# Mutating a minibinder against a nucleic acid-binding protein

The binder covered a surface built from several helices, short strands and loops of a nucleic acid-binding protein, where hydrophobic side chains lay among charged ones. All structures and binding outcomes here came from computation rather than experiment.

Target sequence: MSDLKVVSNAGPLISLSSINQLNLLKLLFGTVFIPQAVYREVVILGDNRPGQTEVLKADWIRQLNVGSTAMSRLMLDKLDEGESESIVLASDLNADYIILDEKLARRKAKRIGLSVVGTLGIFLMAKKADHIQDVASLLADLEKTPFRMDNRIRLKILEKAGE

Starting binder, 66 residues with two helices: MSRRAFPDGFKGLLEALNRARDAAEDDEDSEAAFRALDAASRPFDRFLRRERRRRRRRGDDDDDDD

Computed backbone of the complex, before any changes:
């Protein structure tokens, strides 16, 4: 059985865990892969912050090692380790999606041909797949976290969700 | 257990969303980026309306307490 190959950075895991919606990734993608740097940031160094327990218990989130390559070292320039390893892992897997929220990481991933989805795009995917009924409620929850979005983006997400 | 594939045009919608987010975060002209987002989303606007209408007409697919 062929499944989607999806890689996630730490930010989206933390954001979704903060609003108790990490399971949306399982529903949409089945298995999600993370590099060692992301596991270290969220689980090992999580310090009881959102995502630590949720990712640790998620048997559908699989860690894969990223080899030390020139590309990985190049990508660390201006990106954190999690972002760089996520992009390299997604490239190595020929991933269907990489989940990233930070602007520079999104742009670098796009530049090498990866298909990027952010947390807001996850909500649209989940609505389309009938896993959620109310994107507005999830956006309201997200606004209570450190996640920030331009109000025009929030309104467009609601419009595209048909809300 | 099988998983639905997302239509190819959905990646275009996601890319336009990413560009609009980038423009909103920079001091760039974001109006063009938001117009491009509207254009990229039109196929999915129709799809979402159709799917929601189908669900309402059928209830919970198995509906009926009768």
């Amino acid at each position: 059985m062929s499944d989607l190959k999806v890689v996630s950075n730490a930010g989206p895991l933390i954001s979704l865990s903060s609003i108790n919606q990490l399971n949306l990734l399982k529903l949409l993608f089945g298995t999600v892969f993370i590099p060692q740097a992301v596991y270290r940031e969220v689980v090992i160094l999580g310090d009881n912050r959102p995502g630590q327990t949720e990712v640790l218990k998620a048997d559908w989130i699989r860690q894969l090692n990223v080899g030390s390559t020139a590309m990985s070292r190049l990508m660390l320039d201006k990106l954190d380790e999690g972002e760089s390893e996520s992009i390299v892992l997604a490239s190595d897997l020929n991933a269907d999606y990489i989940i990233l929220d930070e602007k520079l990481a999104r742009r670098k991933a796009k530049r090498i041909g990866l298909s990027v989805v952010g947390t807001l795009g996850i909500f649209l995917m989940a609505k389309k797949a009938d896993h959620i009924q109310d994107v507005a409620s999830l956006l309201a929850d997200l606004e209570k976290t450190p996640f920030r979005m331009d109000n025009r983006i929030r309104l467009k997400i609601l419009e595209k969700a048909g809300e | 257990m099988s998983r639905r594939a997302f239509p190819d045009g959905f990646k275009g919608l996601l890319e336009a969303l990413n560009r609009a987010r980038d423009a909103a975060e920079d001091d760039e002209d974001s109006e063009a980026a938001f117009r491009a987002l509207d254009a990229a989303s039109r196929p999915f606007d129709r799809f979402l309306r159709r799917e929601r209408r189908r669900r309402r007409r059928r209830g919970d697919d198995d509906d009926d307490d009768d």

Each trial mutated the baseline, the best design up to that point, and was compared with it. Numbered positions refer to the binder.

## Trial 1: A to I at position 20, D to Y at position 38

In helix 1, A20 grazed target I153; in helix 2, D38 formed salt bridges with target K156 and K160, near E159. The pair was predicted to be severely damaging. No reliable pose emerged, so lost charge pairing and added bulk both remained possible causes.

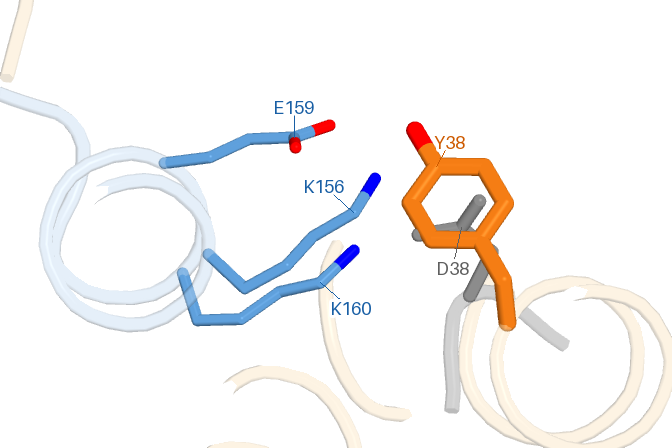
D to Y at position 38, overlaid on the baseline pose near target K156, E159 and K160 (old side chain gray, new orange, target blue). The close-ups each come from a single predicted structure, whose polar contacts are dashed; the text follows the consensus of the predictions, so the two can differ.

## Trial 2: P to A at position 7, R to D at position 19

In helix 1, P7 lacked stable target contact, and R19 sat near the like-charged target K110. These mutations were predicted to be strongly beneficial and entered the baseline. A7 packed against target L4 and Y97, with a backbone hydrogen bond to Y97, while D19 formed a salt bridge with K110. Freeing a backbone NH and turning repulsion into attraction could each have helped.

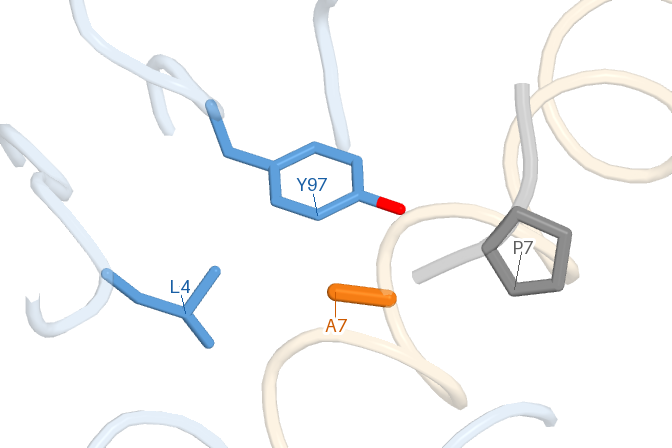
P to A at position 7, with the old binder overlaid on the new pose, beside target L4 and Y97.

## Trial 3: F to M at position 6, K to E at position 11

In helix 1, F6 rested against target M125, K128 and A129, and K11 against target Y97. The combination was predicted to be highly deleterious and gave no dependable pose. Losing the ring or placing an acid near target D96 might have been responsible.

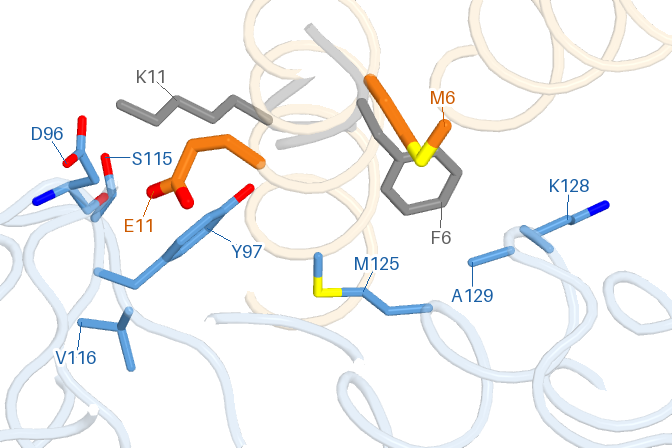
F to M at position 6 and K to E at position 11, overlaid on the baseline pose near target D96, Y97 and M125.

## Trial 4: R to K at position 4, K to E at position 11

Binder R4, early in helix 1, touched target M1 and L4, hydrogen-bonded to S2 and D3, and paired with D96; binder K11 lay against Y97. This variant was predicted to be severely damaging, again without a credible pose. The shared glutamate became a suspect, although lysine also lacks arginine's hydrogen-bonding capacity.

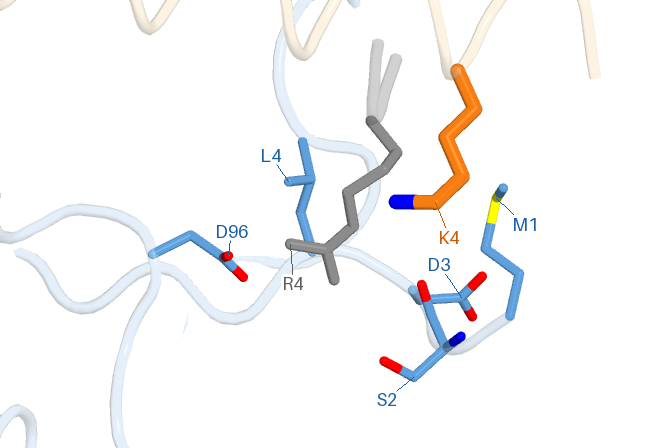
R to K at position 4, overlaid on the baseline pose near target S2, D3 and D96.

## Trial 5: F to K at position 6

The F6 ring covered target M125, K128 and A129. Replacing it was predicted to be strongly deleterious. Lysine only brushed A129, probably because a flexible, charged chain suited neither this nonpolar patch nor the neighboring K128.

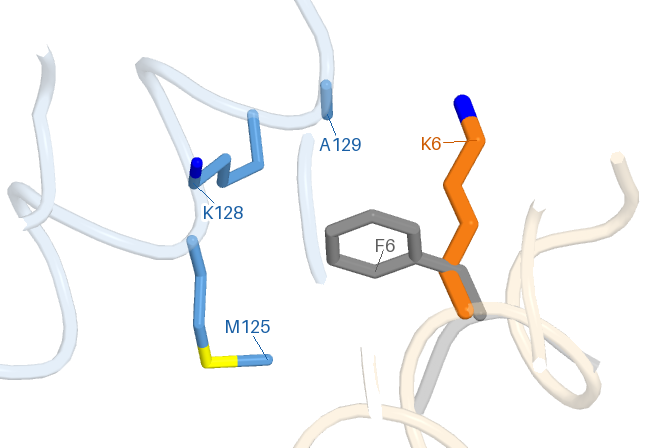
F to K at position 6, beside target M125, K128 and A129.

## Trial 6: R to Q at position 21

In helix 1, R21 formed a salt bridge with target D101 and packed against I153 and the like-charged R106. The mutation was predicted to be neutral and was not adopted. Glutamine kept the packing; losing both attraction and repulsion may have balanced out.

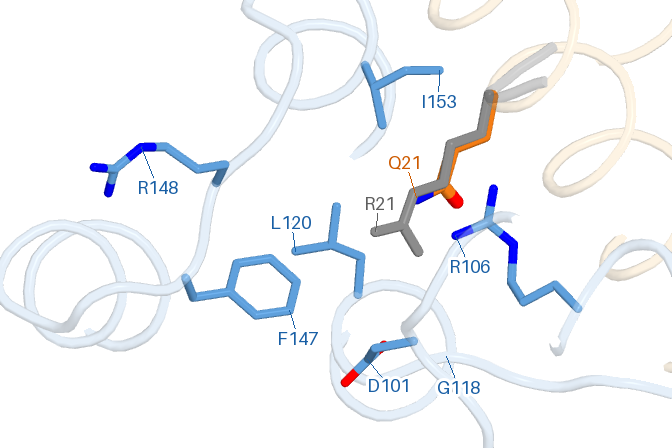
R to Q at position 21, near target D101, R106 and I153.

## Trial 7: R to I at position 21

The baseline's R21 still lay among target D101, R106 and I153. Isoleucine was predicted to be advantageous and was carried forward. It packed against I153, which binder A24 now also reached. Since glutamine's removal of the charge had not sufficed, hydrophobic fit was the likelier explanation.

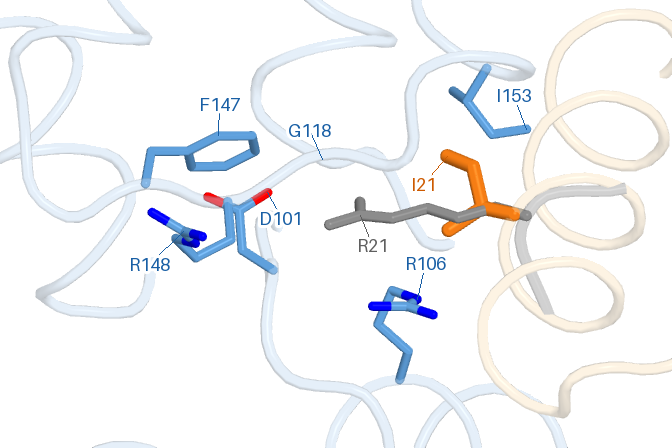
R to I at position 21, near target D101, R106 and I153.

## Trial 8: S to F at position 41, L to D at position 48

In helix 2, S41 hydrogen-bonded to target K160, and L48 leaned on target K128. Together the mutations were predicted to be deleterious. F41 touched K160 without the hydrogen bond, and D48 found no lasting partner. Either loss could have mattered; an acid near lysine did not guarantee a salt bridge.

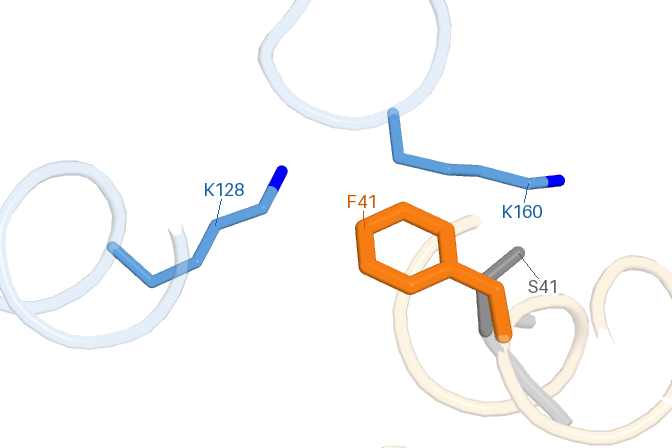
S to F at position 41, with target K128 and K160.

## Trial 9: F to L at position 6, F to V at position 34

Binder F6 contacted target M125, K128 and A129, while F34 in helix 2 spanned target R152, I153 and K156. Exchanging both rings was predicted to be damaging. L6 lost K128 and V34 retained only K156, suggesting that smaller hydrophobic groups covered too little surface.

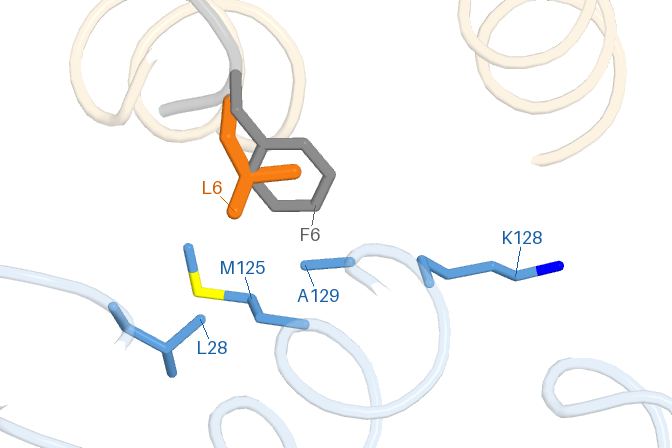
F to L at position 6, near target L28, M125, K128 and A129.

## Trial 10: F to L at position 6, F to A at position 34

The same rings, beside target M125 and I153 respectively, were mutated again. This pairing was also predicted to be deleterious. L6 kept only M125, and A34 scarcely reached K156. Reduced packing was again plausible, but the shared leucine left position 34's contribution unresolved.

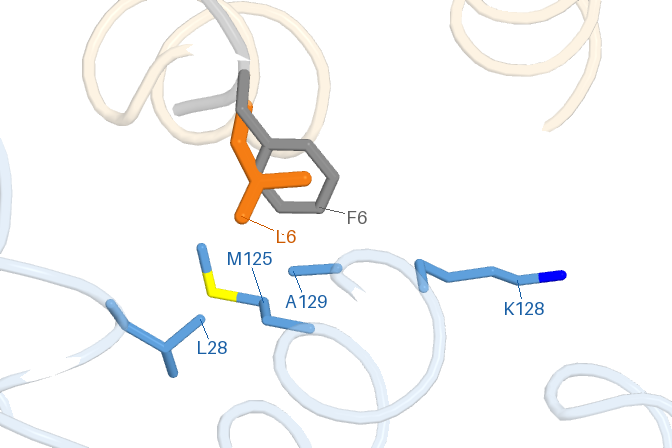
F to L at position 6, beside target M125, K128 and A129.

## Trial 11: K to R at position 11

Binder K11 packed against target Y97. Arginine was predicted to be tolerated, with no clear gain, so lysine stayed. R11 hydrogen-bonded to target S115 and the D96 backbone, perhaps just offsetting the lost packing.

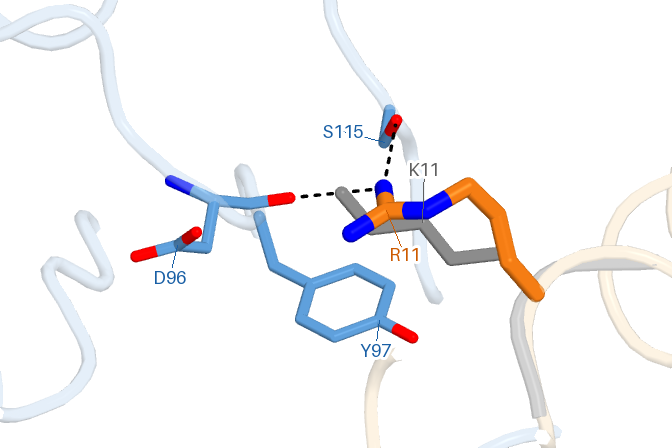
K to R at position 11, among target D96, Y97 and S115.

## Trial 12: R to M at position 3, R to Y at position 52

In helix 1, R3 hydrogen-bonded to the target backbone at K26 and L27 and touched L28, F29 and G30. In helix 2, R52 bonded to the target K128 backbone and paired with D130. The mutations were predicted to be damaging. M3 packed against target L4 and L28, while Y52 had no persistent contact. Losing polar anchors at either site probably contributed.

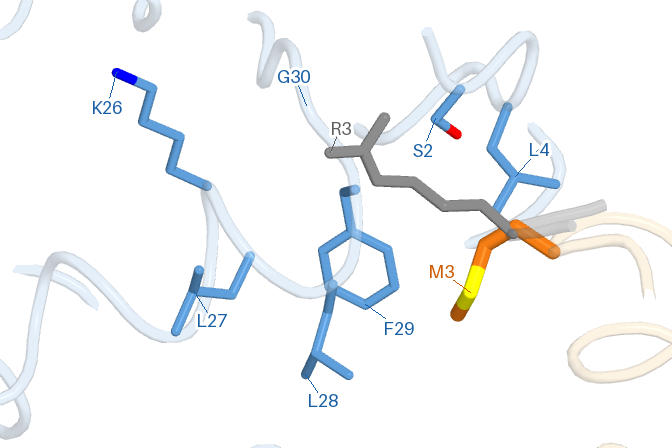
R to M at position 3, near target L4, K26, L27 and L28.

## Trial 13: K to L at position 11, A to Y at position 24

In helix 1, K11 touched target Y97, and A24 touched target D150 and I153. The variant was predicted to be deleterious. Both new residues kept those partners, and Y24 added a hydrogen bond to D150. Binder R4 and S30 lost hydrogen bonds elsewhere, but the local contacts did not explain the result.

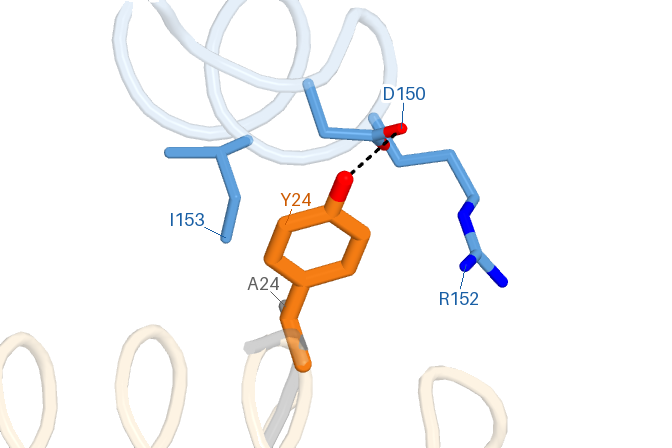
A to Y at position 24, beside target D150, R152 and I153.

## Trial 14: F to M at position 10

In helix 1, F10 lay against target L124 and M125. Methionine was predicted to be damaging. It kept M125 but traded L124 for K128, suggesting that the rigid ring fitted this hydrophobic patch better.

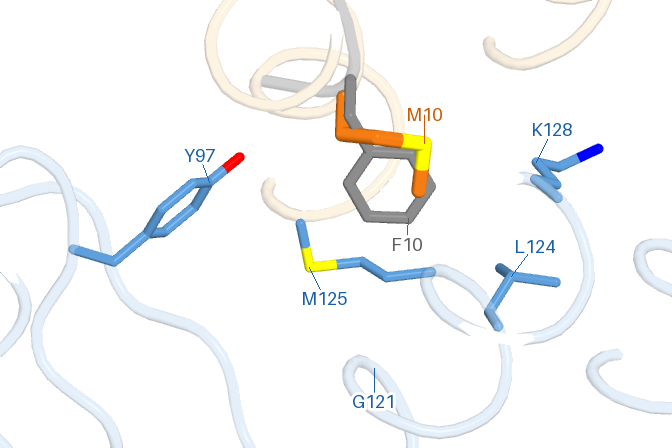
F to M at position 10, near target L124, M125 and K128.

## Trial 15: R to L at position 3, I to W at position 21

Binder R3 bonded to the target backbone at K26 and L27, and I21 met target I153. These mutations were predicted to be deleterious. L3 merely skimmed the target, whereas W21 reached R106, G118, L120, F147 and I153. Lost hydrogen bonds may have outweighed the wider packing, or tryptophan may have been too bulky.

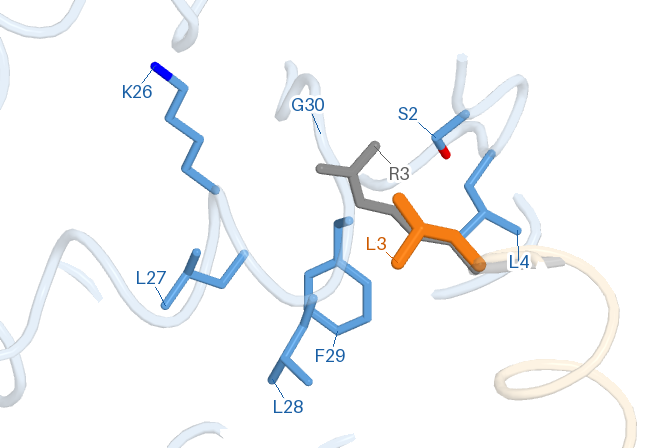
R to L at position 3, near target K26, L27, L28, F29 and G30.

## Trial 16: A to V at position 24, S to V at position 30

Binder A24 packed against target D150 and I153, and S30 in helix 2 hydrogen-bonded to target R152. The pair was predicted to be beneficial and joined the baseline. V24 kept the same partners, while V30 hardly touched R152. A snugger hydrophobic fit was conceivable, but the contacts offered no clear explanation.

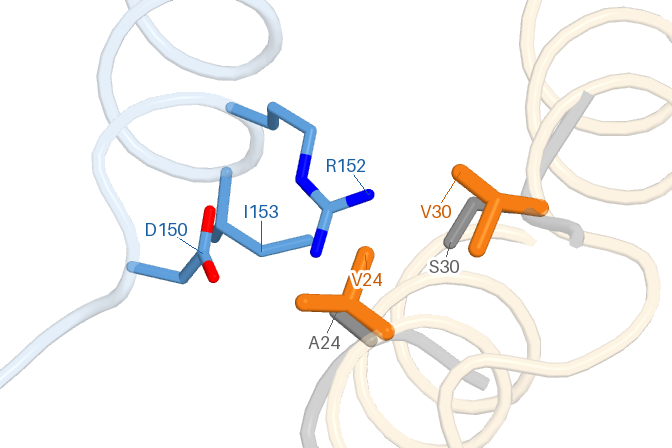
A to V at position 24 and S to V at position 30, near target D150, R152 and I153.

## Trial 17: L to F at position 13, R to A at position 57

In helix 1, L13 touched target L124; R57 in helix 2 had no regular partner. The combination was predicted to be damaging. F13 added contact with target K160, A57 remained unengaged, and binder R3 lost its bond to target K26. The cause remained unclear.

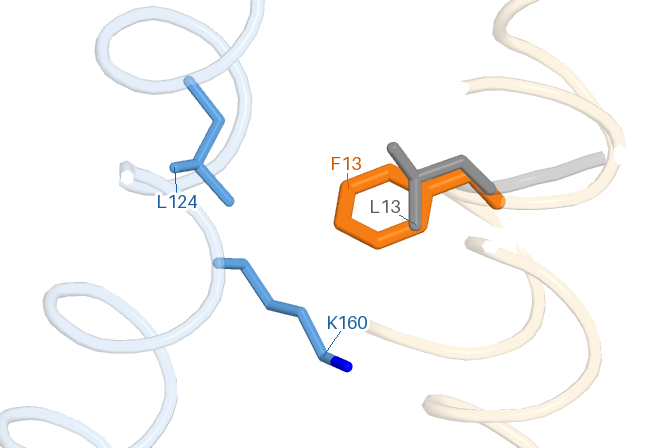
L to F at position 13, beside target L124 and K160.

## What this target wants from a binder

The best design came from trial 16 and was predicted to be far better than the start, with a confidently modelled interface. It carried binder A7, D19, I21, V24 and V30.

Final sequence: MSRRAFADGFKGLLEALNDAIDAVEDDEDVEAAFRALDAASRPFDRFLRRERRRRRRRGDDDDDDD

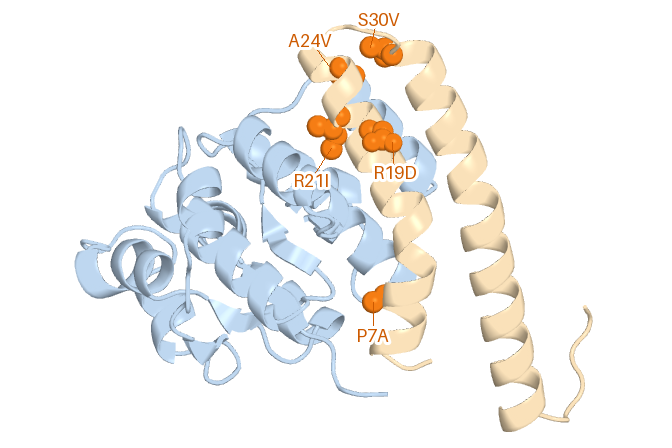
The final complex, target pale blue and binder pale orange, with side chains differing from the start as orange spheres.

The predictions favored phenylalanine at positions 6 and 10, against the target patch around M125, and isoleucine at position 21, against I153. Paired mutations gave weaker support for alanine at 7, valines at 24 and 30, phenylalanine at 34, and backbone-bonding arginines at 3, 4 and 52. Position 11 accepted lysine or arginine.

In the final model, acidic residues at positions 19, 22, 25 and 26 complemented the target's K103, R106, R107 and K110, while binder D38 paired with target K156 and K160.

The predictions argued against lysine at position 6 and methionine at 10 and, less conclusively, against glutamate at 11 or nonpolar replacements at 3. Larger side chains were no dependable route to better predicted binding, even when they touched more of the target.